# Engineering a minibinder against a STAS domain-containing protein

The target was a STAS domain-containing protein from an Acidobacteriota bacterium, possibly a single domain of it, with this sequence: MLLYNKYRKDGFDMAMMAAWLRVDGEHVVQDLQEAGGKLDTADGELVLDFSSVHRIDPSAVRAMETLAGAADEQSIKLVLRGVNVEIYKVLKLVKLARRFSFLT

The starting design was a 69-residue minibinder: EYLNEDEIIEVIKKELEKKGIPEKRAEKIAKFLADILKNYMGGKYTEDEVKDIVEKYFDEIIELYEEFN

The two are predicted to dock like this:
């Protein structure tokens, strides 16, 4: 994932392509922790691709809470892409849905 | 001490009834919530864990049920 404000490298850096990361359904906690470490590279918004996530357990909930808190501190909007209805229901049940914006 | 699916539904139903939900509505909501719980905590729950979920998330359970039903 690349941000526009990193354009000054020799290679082409298309930061306007949005800061986003794929969250692998088999490594949800790891990928959420990686997203936390990349918040400072976001230009106001970080998109997380949840299209491969089919379960959310308590460790993933804690990781999402930590990420949301870190994003709030840096004024970064978190956007979840590709959340299926079953995962949305879990996120709403555990009071996480209000911490994120959702794209279809 | 882990409940099977029918036991999870029954525990949820009884807890909702304690909060004033009529039996037939409580049964429908309990089946709805039990499906959601399959995708959280691996679907394995003790009786106390189910009771805690209903108590802690009562408003969210009702809001979700009304949103999808």
């Amino acid at each position: 994932m690349l941000l526009y404000n990193k354009y000054r490298k020799d290679g082409f850096d298309m930061a306007m392509m949005a800061a986003w990361l794929r969250v692998d359904g088999e490594h949800v906690v790891q990928d959420l922790q990686e997203a936390g470490g990349k918040l400072d590279t976001a230009d106001g918004e970080l998109v997380l691709d949840f299209s491969s996530v089919h379960r959310i357990d308590p460790s993933a909930v804690r990781a999402m809470e930590t990420l949301a808190g870190a994003a709030d501190e840096q004024s970064i909007k978190l956007v979840l892409r590709g959340v299926n209805v079953e995962i949305y229901k879990v996120l709403k049940l555990v009071k996480l849905a209000r911490r994120f914006s959702f794209l279809t | 001490e882990y409940l099977n699916e029918d036991e999870i539904i029954e525990v949820i139903k009884k807890e909702l009834e304690k909060k004033g939900i009529p039996e037939k509505r409580a049964e429908k909501i309990a089946k709805f919530l039990a499906d959601i719980l399959k995708n959280y905590m691996g679907g394995k729950y003790t009786e106390d864990e189910v009771k805690d979920i209903v108590e802690k998330y009562f408003d969210e359970i009702i809001e979700l049920y009304e949103e999808f039903n």

The site comprised two segments of the target. One ran from His54 through a loop into a helix bearing Pro58 and Val61. The other, Val85 to Lys95, was mostly helical and mixed nonpolar Val90, Leu93 and Val94 with Lys89 and Lys92. The binder's second helix reached both segments, while its third lay along the latter.

All structures and effects on binding came from computational prediction rather than measurement. Each round tested one replacement in the best design so far, called the reference.

## The connecting loop and the helical faces

Round 1 introduced K44E in the loop between the binder's second and third helices, where Lys44 had no persistent contact with the target. The predicted binding verdict was neutral, and Lys44 stayed. Glu44 found no partner either, which probably explained why reversing the charge mattered so little.

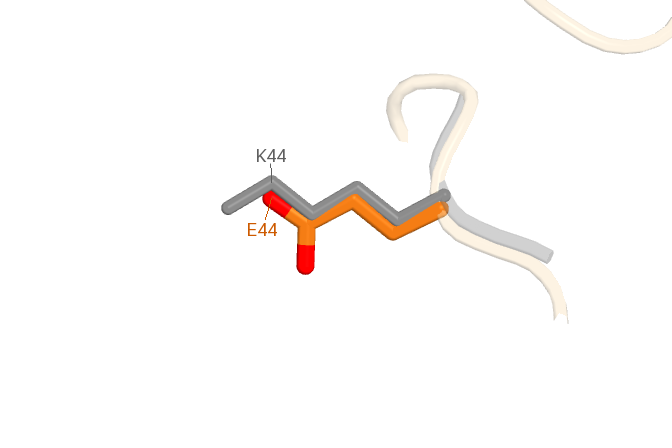
K44E, with the old side chain in gray and the new one in orange; target residues, blue in close-ups, are too distant to appear here. The close-ups each come from a single predicted structure, whose polar contacts are dashed; some don't hold up in repeat predictions, and the text doesn't count them.

Round 2 tested L64Y in the third helix, where Leu64 rested against the target's Lys89, Lys92 and Leu93. The variant was dropped, as it was predicted to bind far worse. Tyr64 kept both lysines but lost Leu93. Despite new hydrogen bonds to the target's His54 and Ile56, binder Glu60 also left Leu93, and binder Phe68 left the target's Val85 and Tyr88. The larger ring may have kept the helix from seating closely.

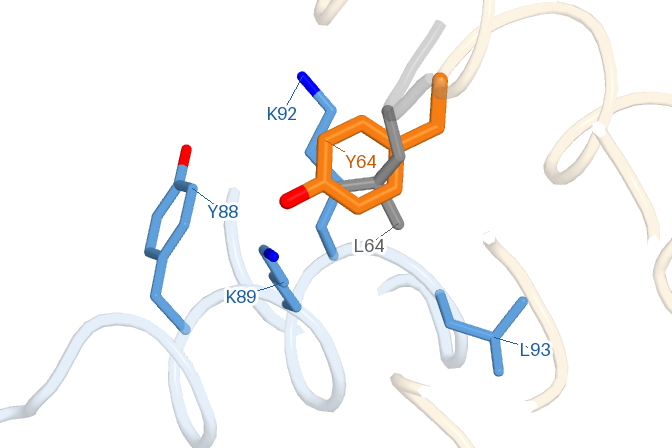
L64Y beside target residues Tyr88, Lys89, Lys92 and Leu93.

Round 3 made I36V in the second helix, where Ile36 touched the target's Lys89 and Val90. Taken on its own, I36V appeared to favor binding in the model, and it entered the reference. Val36 kept both partners, although binder Leu64 lost contact with the target's Leu93. Valine, similarly branched but one carbon smaller, may have fitted more easily, but the contacts did not explain the gain.

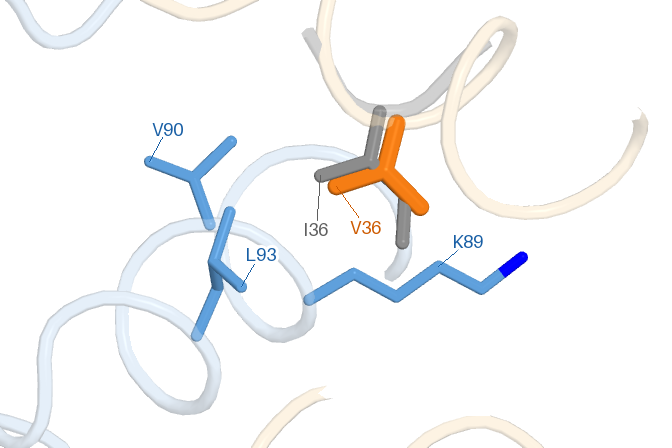
I36V beside target residues Lys89, Val90 and Leu93.

## Opposite the target's Lys92

Round 4 tried E63A in the third helix, where Glu63 lay against the target's Lys92 and formed a salt bridge with it. For this replacement, the computed verdict on binding was neutral, leaving the reference unchanged. Ala63 made no lasting target contact. Salt bridges exposed to water often contribute little, and this may have been such a case.

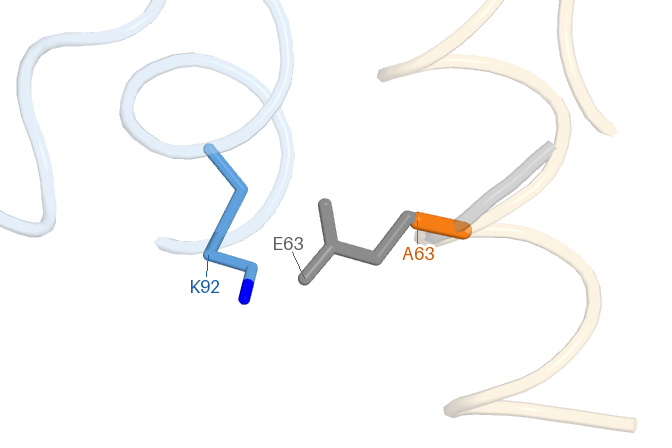
E63A with the target's Lys92.

Round 5 returned to the same Glu63 and its bridge to target Lys92, this time with E63D. The variant brought neither gain nor loss in predicted binding, so Glu63 remained. The shorter Asp63 kept the charge but no longer held the lysine. Together, alanine and aspartate suggested that this bridge was dispensable.

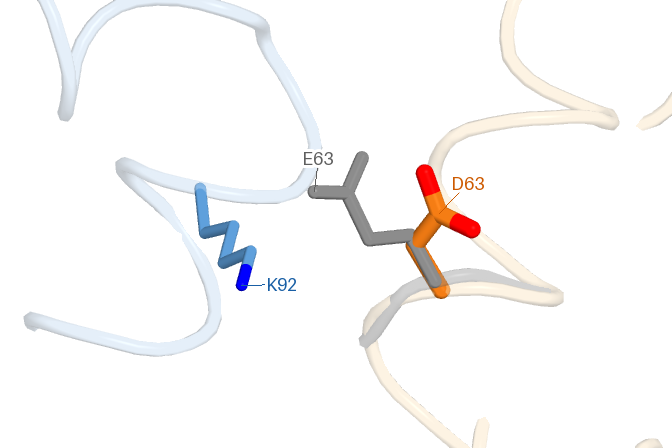
E63D with the target's Lys92.

## Around the target's Ile56 and Leu93

Round 6 introduced N39D in the second helix, where the backbone of Asn39 was hydrogen-bonded to that of the target's Ile56. By itself, N39D appeared to disfavor modelled binding and was discarded. Asp39 only grazed the target's Arg55 and Ile56. Binder Val36 lost target Val90, and binder Tyr40 exchanged target Val94 for Val61. Although the lost bond belonged to the backbone, a charged side chain may have shifted the helix enough to break it.

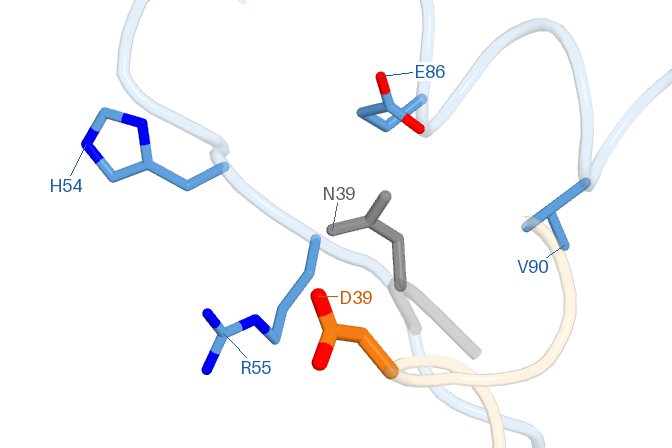
N39D among target residues His54, Arg55, Glu86 and Val90.

Round 7 tested I61L in the third helix, where Ile61 just brushed the target's Leu93. The predicted verdict was neutral, and Ile61 was retained. Leu61 made the same marginal contact, so rearranging the branches of this side chain probably changed little for the target.

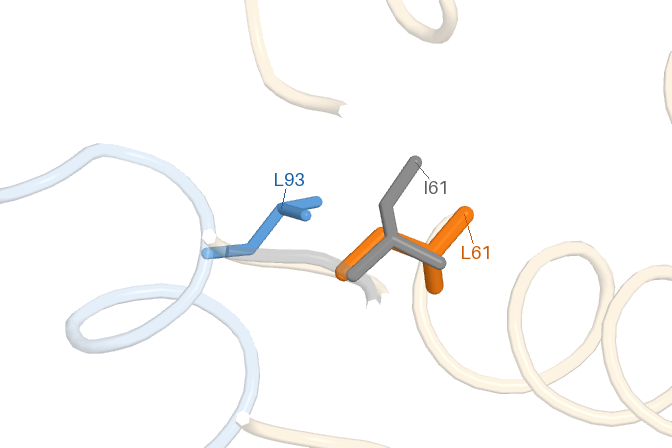
I61L near the target's Leu93.

Round 8 made L64E at a leucine that now touched the target's Lys89 and Lys92. This variant was rejected, with far weaker binding expected. Glu64 touched the target's Lys89 and Leu93 but formed no salt bridge. The second helix also rearranged: Leu33 lost target Leu93 and Val36 lost target Lys89 and Val90, while Tyr40 gained target Ile56 and Glu86 and the adjacent Met41 reached Val90. The nearby lysines apparently could not compensate for placing a charge where a nonpolar group had fitted.

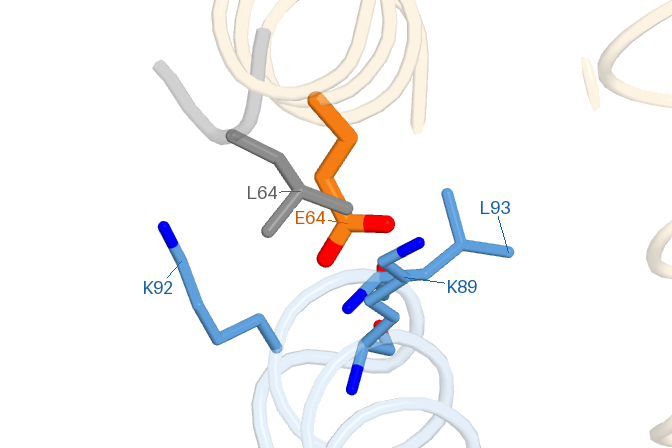
L64E beside target residues Lys89, Lys92 and Leu93.

## The third helix and the target's Lys89 and Val90

Round 9 tried E55D at a third-helix glutamate with no regular partner on the target. In isolation, E55D appeared neutral for predicted binding and was not adopted. Asp55 likewise stayed clear of the target, consistent with a conservative change outside the interface.

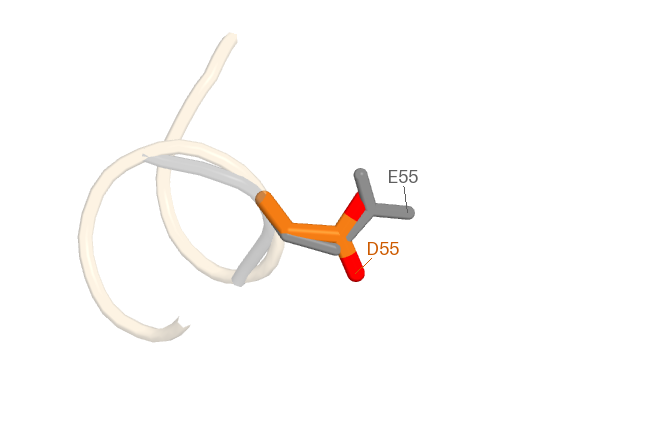
E55D, with no target residue near enough to be drawn.

Round 10 introduced Y40L at the end of the second helix. Tyr40 spanned both segments of the target, touching Asp57 and Pro58 in one and Val90 and Val94 in the other. The computed binding verdict was strongly unfavorable, and tyrosine stayed. Of those partners Leu40 kept only Val90, though it added a backbone hydrogen bond to target Ile56. Binder Glu67 also lost its hydrogen bond to target Tyr88. Leucine probably lacked the reach and broad surface with which the ring covered both segments.

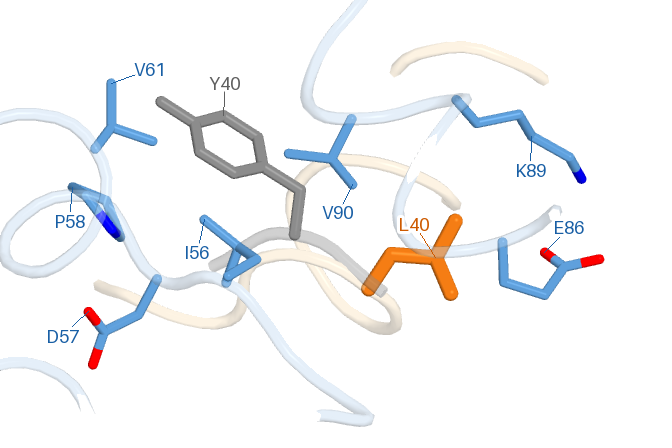
Y40L among target residues including Ile56, Asp57, Pro58 and Val90.

Round 11 tested L64Q, again at the leucine lying against the target's Lys89 and Lys92. The variant was set aside, its predicted binding being much poorer. Gln64 kept both contacts and added a hydrogen bond to the backbone of Lys89, while the bond from binder Glu67 to target Tyr88 disappeared. Tyrosine, glutamate and glutamine had all brought polar groups to this position. The likely lesson was that the hydrocarbon stems of the lysines formed a surface better matched by leucine.

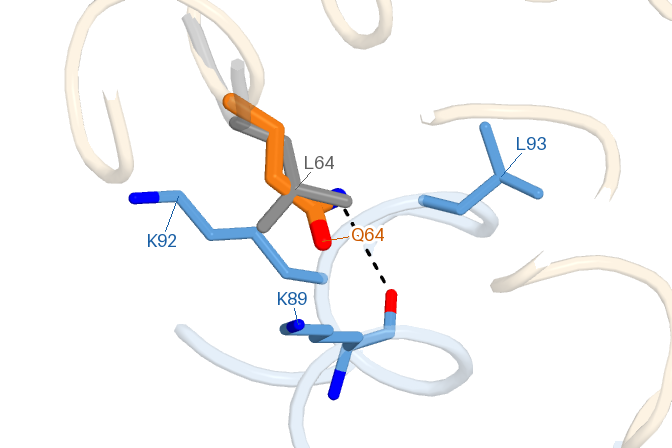
L64Q beside target residues Lys89, Lys92 and Leu93.

## Along the length of the third helix

Round 12 made E49I early in the third helix, where Glu49 had no sustained contact with the target. Taken alone, E49I appeared to improve computed binding, and it joined I36V in the reference. Ile49 did not engage the target either, so the contacts offered no explanation. Removing a charge from an acidic stretch might have steadied the binder's own fold.

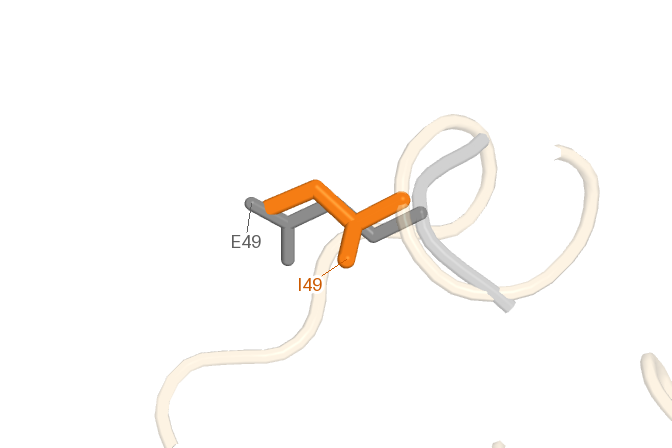
E49I, with no target residue within drawing distance.

Round 13 tried E67D near the binder's C-terminus, where Glu67 formed a hydrogen bond with the target's Tyr88 and a salt bridge with its Lys92. The modelled verdict was neutral, and Glu67 remained. Asp67 preserved the bridge but lost the hydrogen bond, suggesting that the latter contributed little.

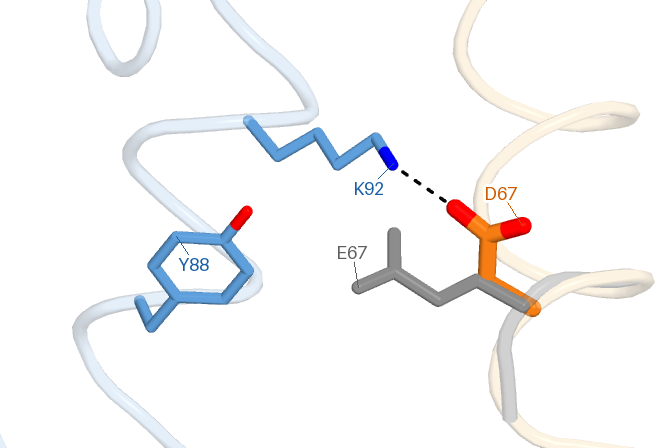
E67D with target residues Tyr88 and Lys92.

Round 14 introduced K56D midway along the helix, where Lys56 made only glancing contact with the target's Lys95. The variant was dropped, since it was expected to bind worse. Asp56 made similarly faint contact and gained no salt bridge despite its complementary charge. The contacts left the decline unexplained, although aspartate's low helix propensity was a possible cause.

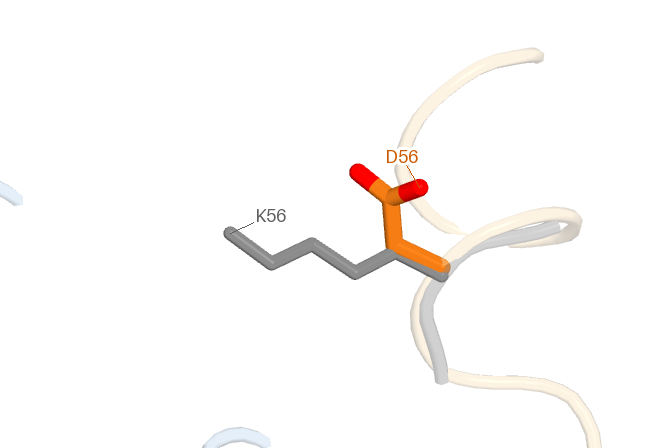
K56D, with no target residue close enough to be shown.

## Facing the target's Val85 and Tyr88

Round 15 tested F68Q at the end of the third helix, where Phe68 lay across the target's Val85, Tyr88 and Lys89. On its own, F68Q appeared to weaken predicted binding greatly and was rejected. Gln68 retained only Lys89, to which it formed a hydrogen bond. Binder Phe32 and Val36 both lost that lysine, and Val36 also lost target Val90, while binder Tyr40 and Met41 found new contacts. The ring had probably anchored this end of the helix and helped position the whole binder.

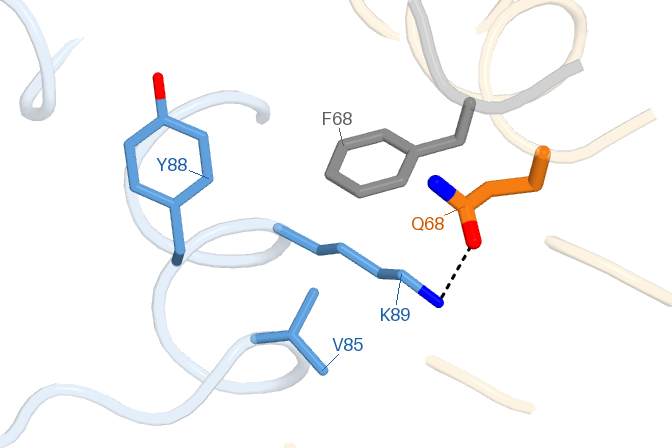
F68Q beside target residues Val85, Tyr88 and Lys89.

Round 16 made F68Y at the same ring over the target's Val85, Tyr88 and Lys89. Here the predicted binding verdict was neutral, and Phe68 stayed. Tyr68 kept Val85 and Lys89 but lost Tyr88. Binder Glu67 also lost its bond to Tyr88, and binder Phe32 its contact with Lys89. Set beside glutamine, tyrosine suggested that an aromatic ring reaching Val85 and Lys89 was the important feature.

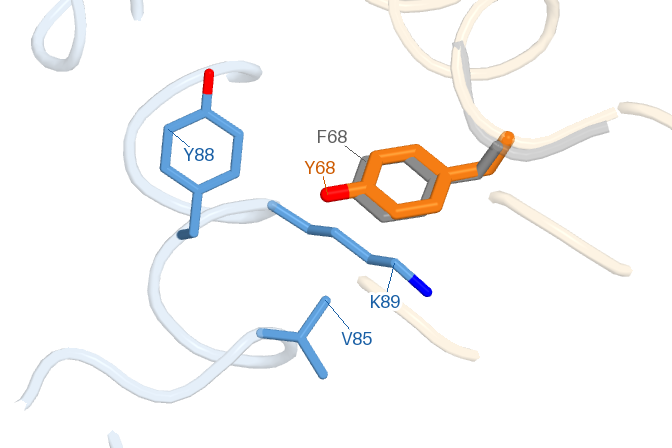
F68Y beside target residues Val85, Tyr88 and Lys89.

Round 17 tried E67R, reversing the charge of the glutamate paired with the target's Tyr88 and Lys92. The variant showed no clear gain or loss in computed binding and was not carried forward. Arg67 gave up both interactions and merely skimmed Tyr88. As with aspartate, the result implied that polar contacts at this position mattered little.

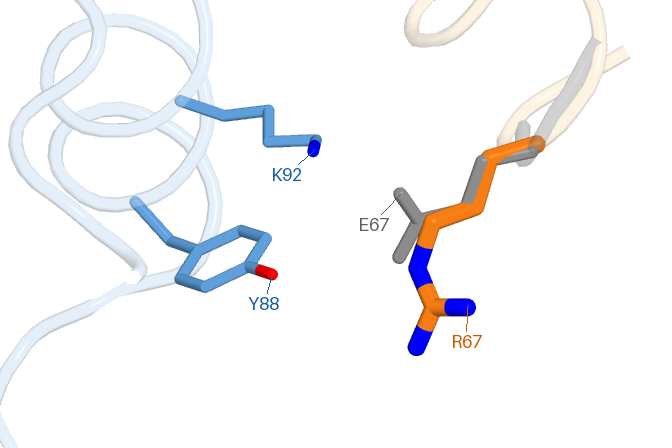
E67R with target residues Tyr88 and Lys92.

## The interface as a whole

The best design carried I36V and E49I and was predicted to bind far better than the start, with a confidently modelled interface.

Its sequence was: EYLNEDEIIEVIKKELEKKGIPEKRAEKIAKFLADVLKNYMGGKYTEDIVKDIVEKYFDEIIELYEEFN

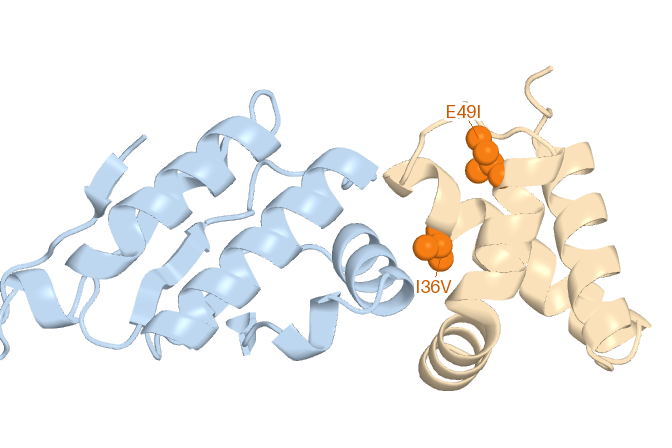
The final complex, with the target in pale blue, the binder in pale orange and the side chains from I36V and E49I as orange spheres.

The predictions favored a binder resting on three side chains: tyrosine at 40 to span the target's Pro58, Val90 and Val94, leucine at 64 against its Lys89 and Lys92, and an aromatic ring at 68 over its Val85 and Lys89. They also preferred valine to isoleucine at binder position 36 and, for unclear reasons, isoleucine to glutamate at 49. Binder Phe32, Leu33, Met41, Tyr57 and Glu60 contributed further contacts, but their preferences went untested.

The changes to avoid, according to the predictions, were polar or charged groups at binder position 64, loss of the ring at 40 or 68, and aspartate in place of Asn39 or Lys56. The salt bridges from positions 63 and 67 were individually dispensable, and the replacements at 44, 55 and 61 made little difference. For all its lysines, this site was predicted to reward well-fitted nonpolar and aromatic surface more than added negative charge.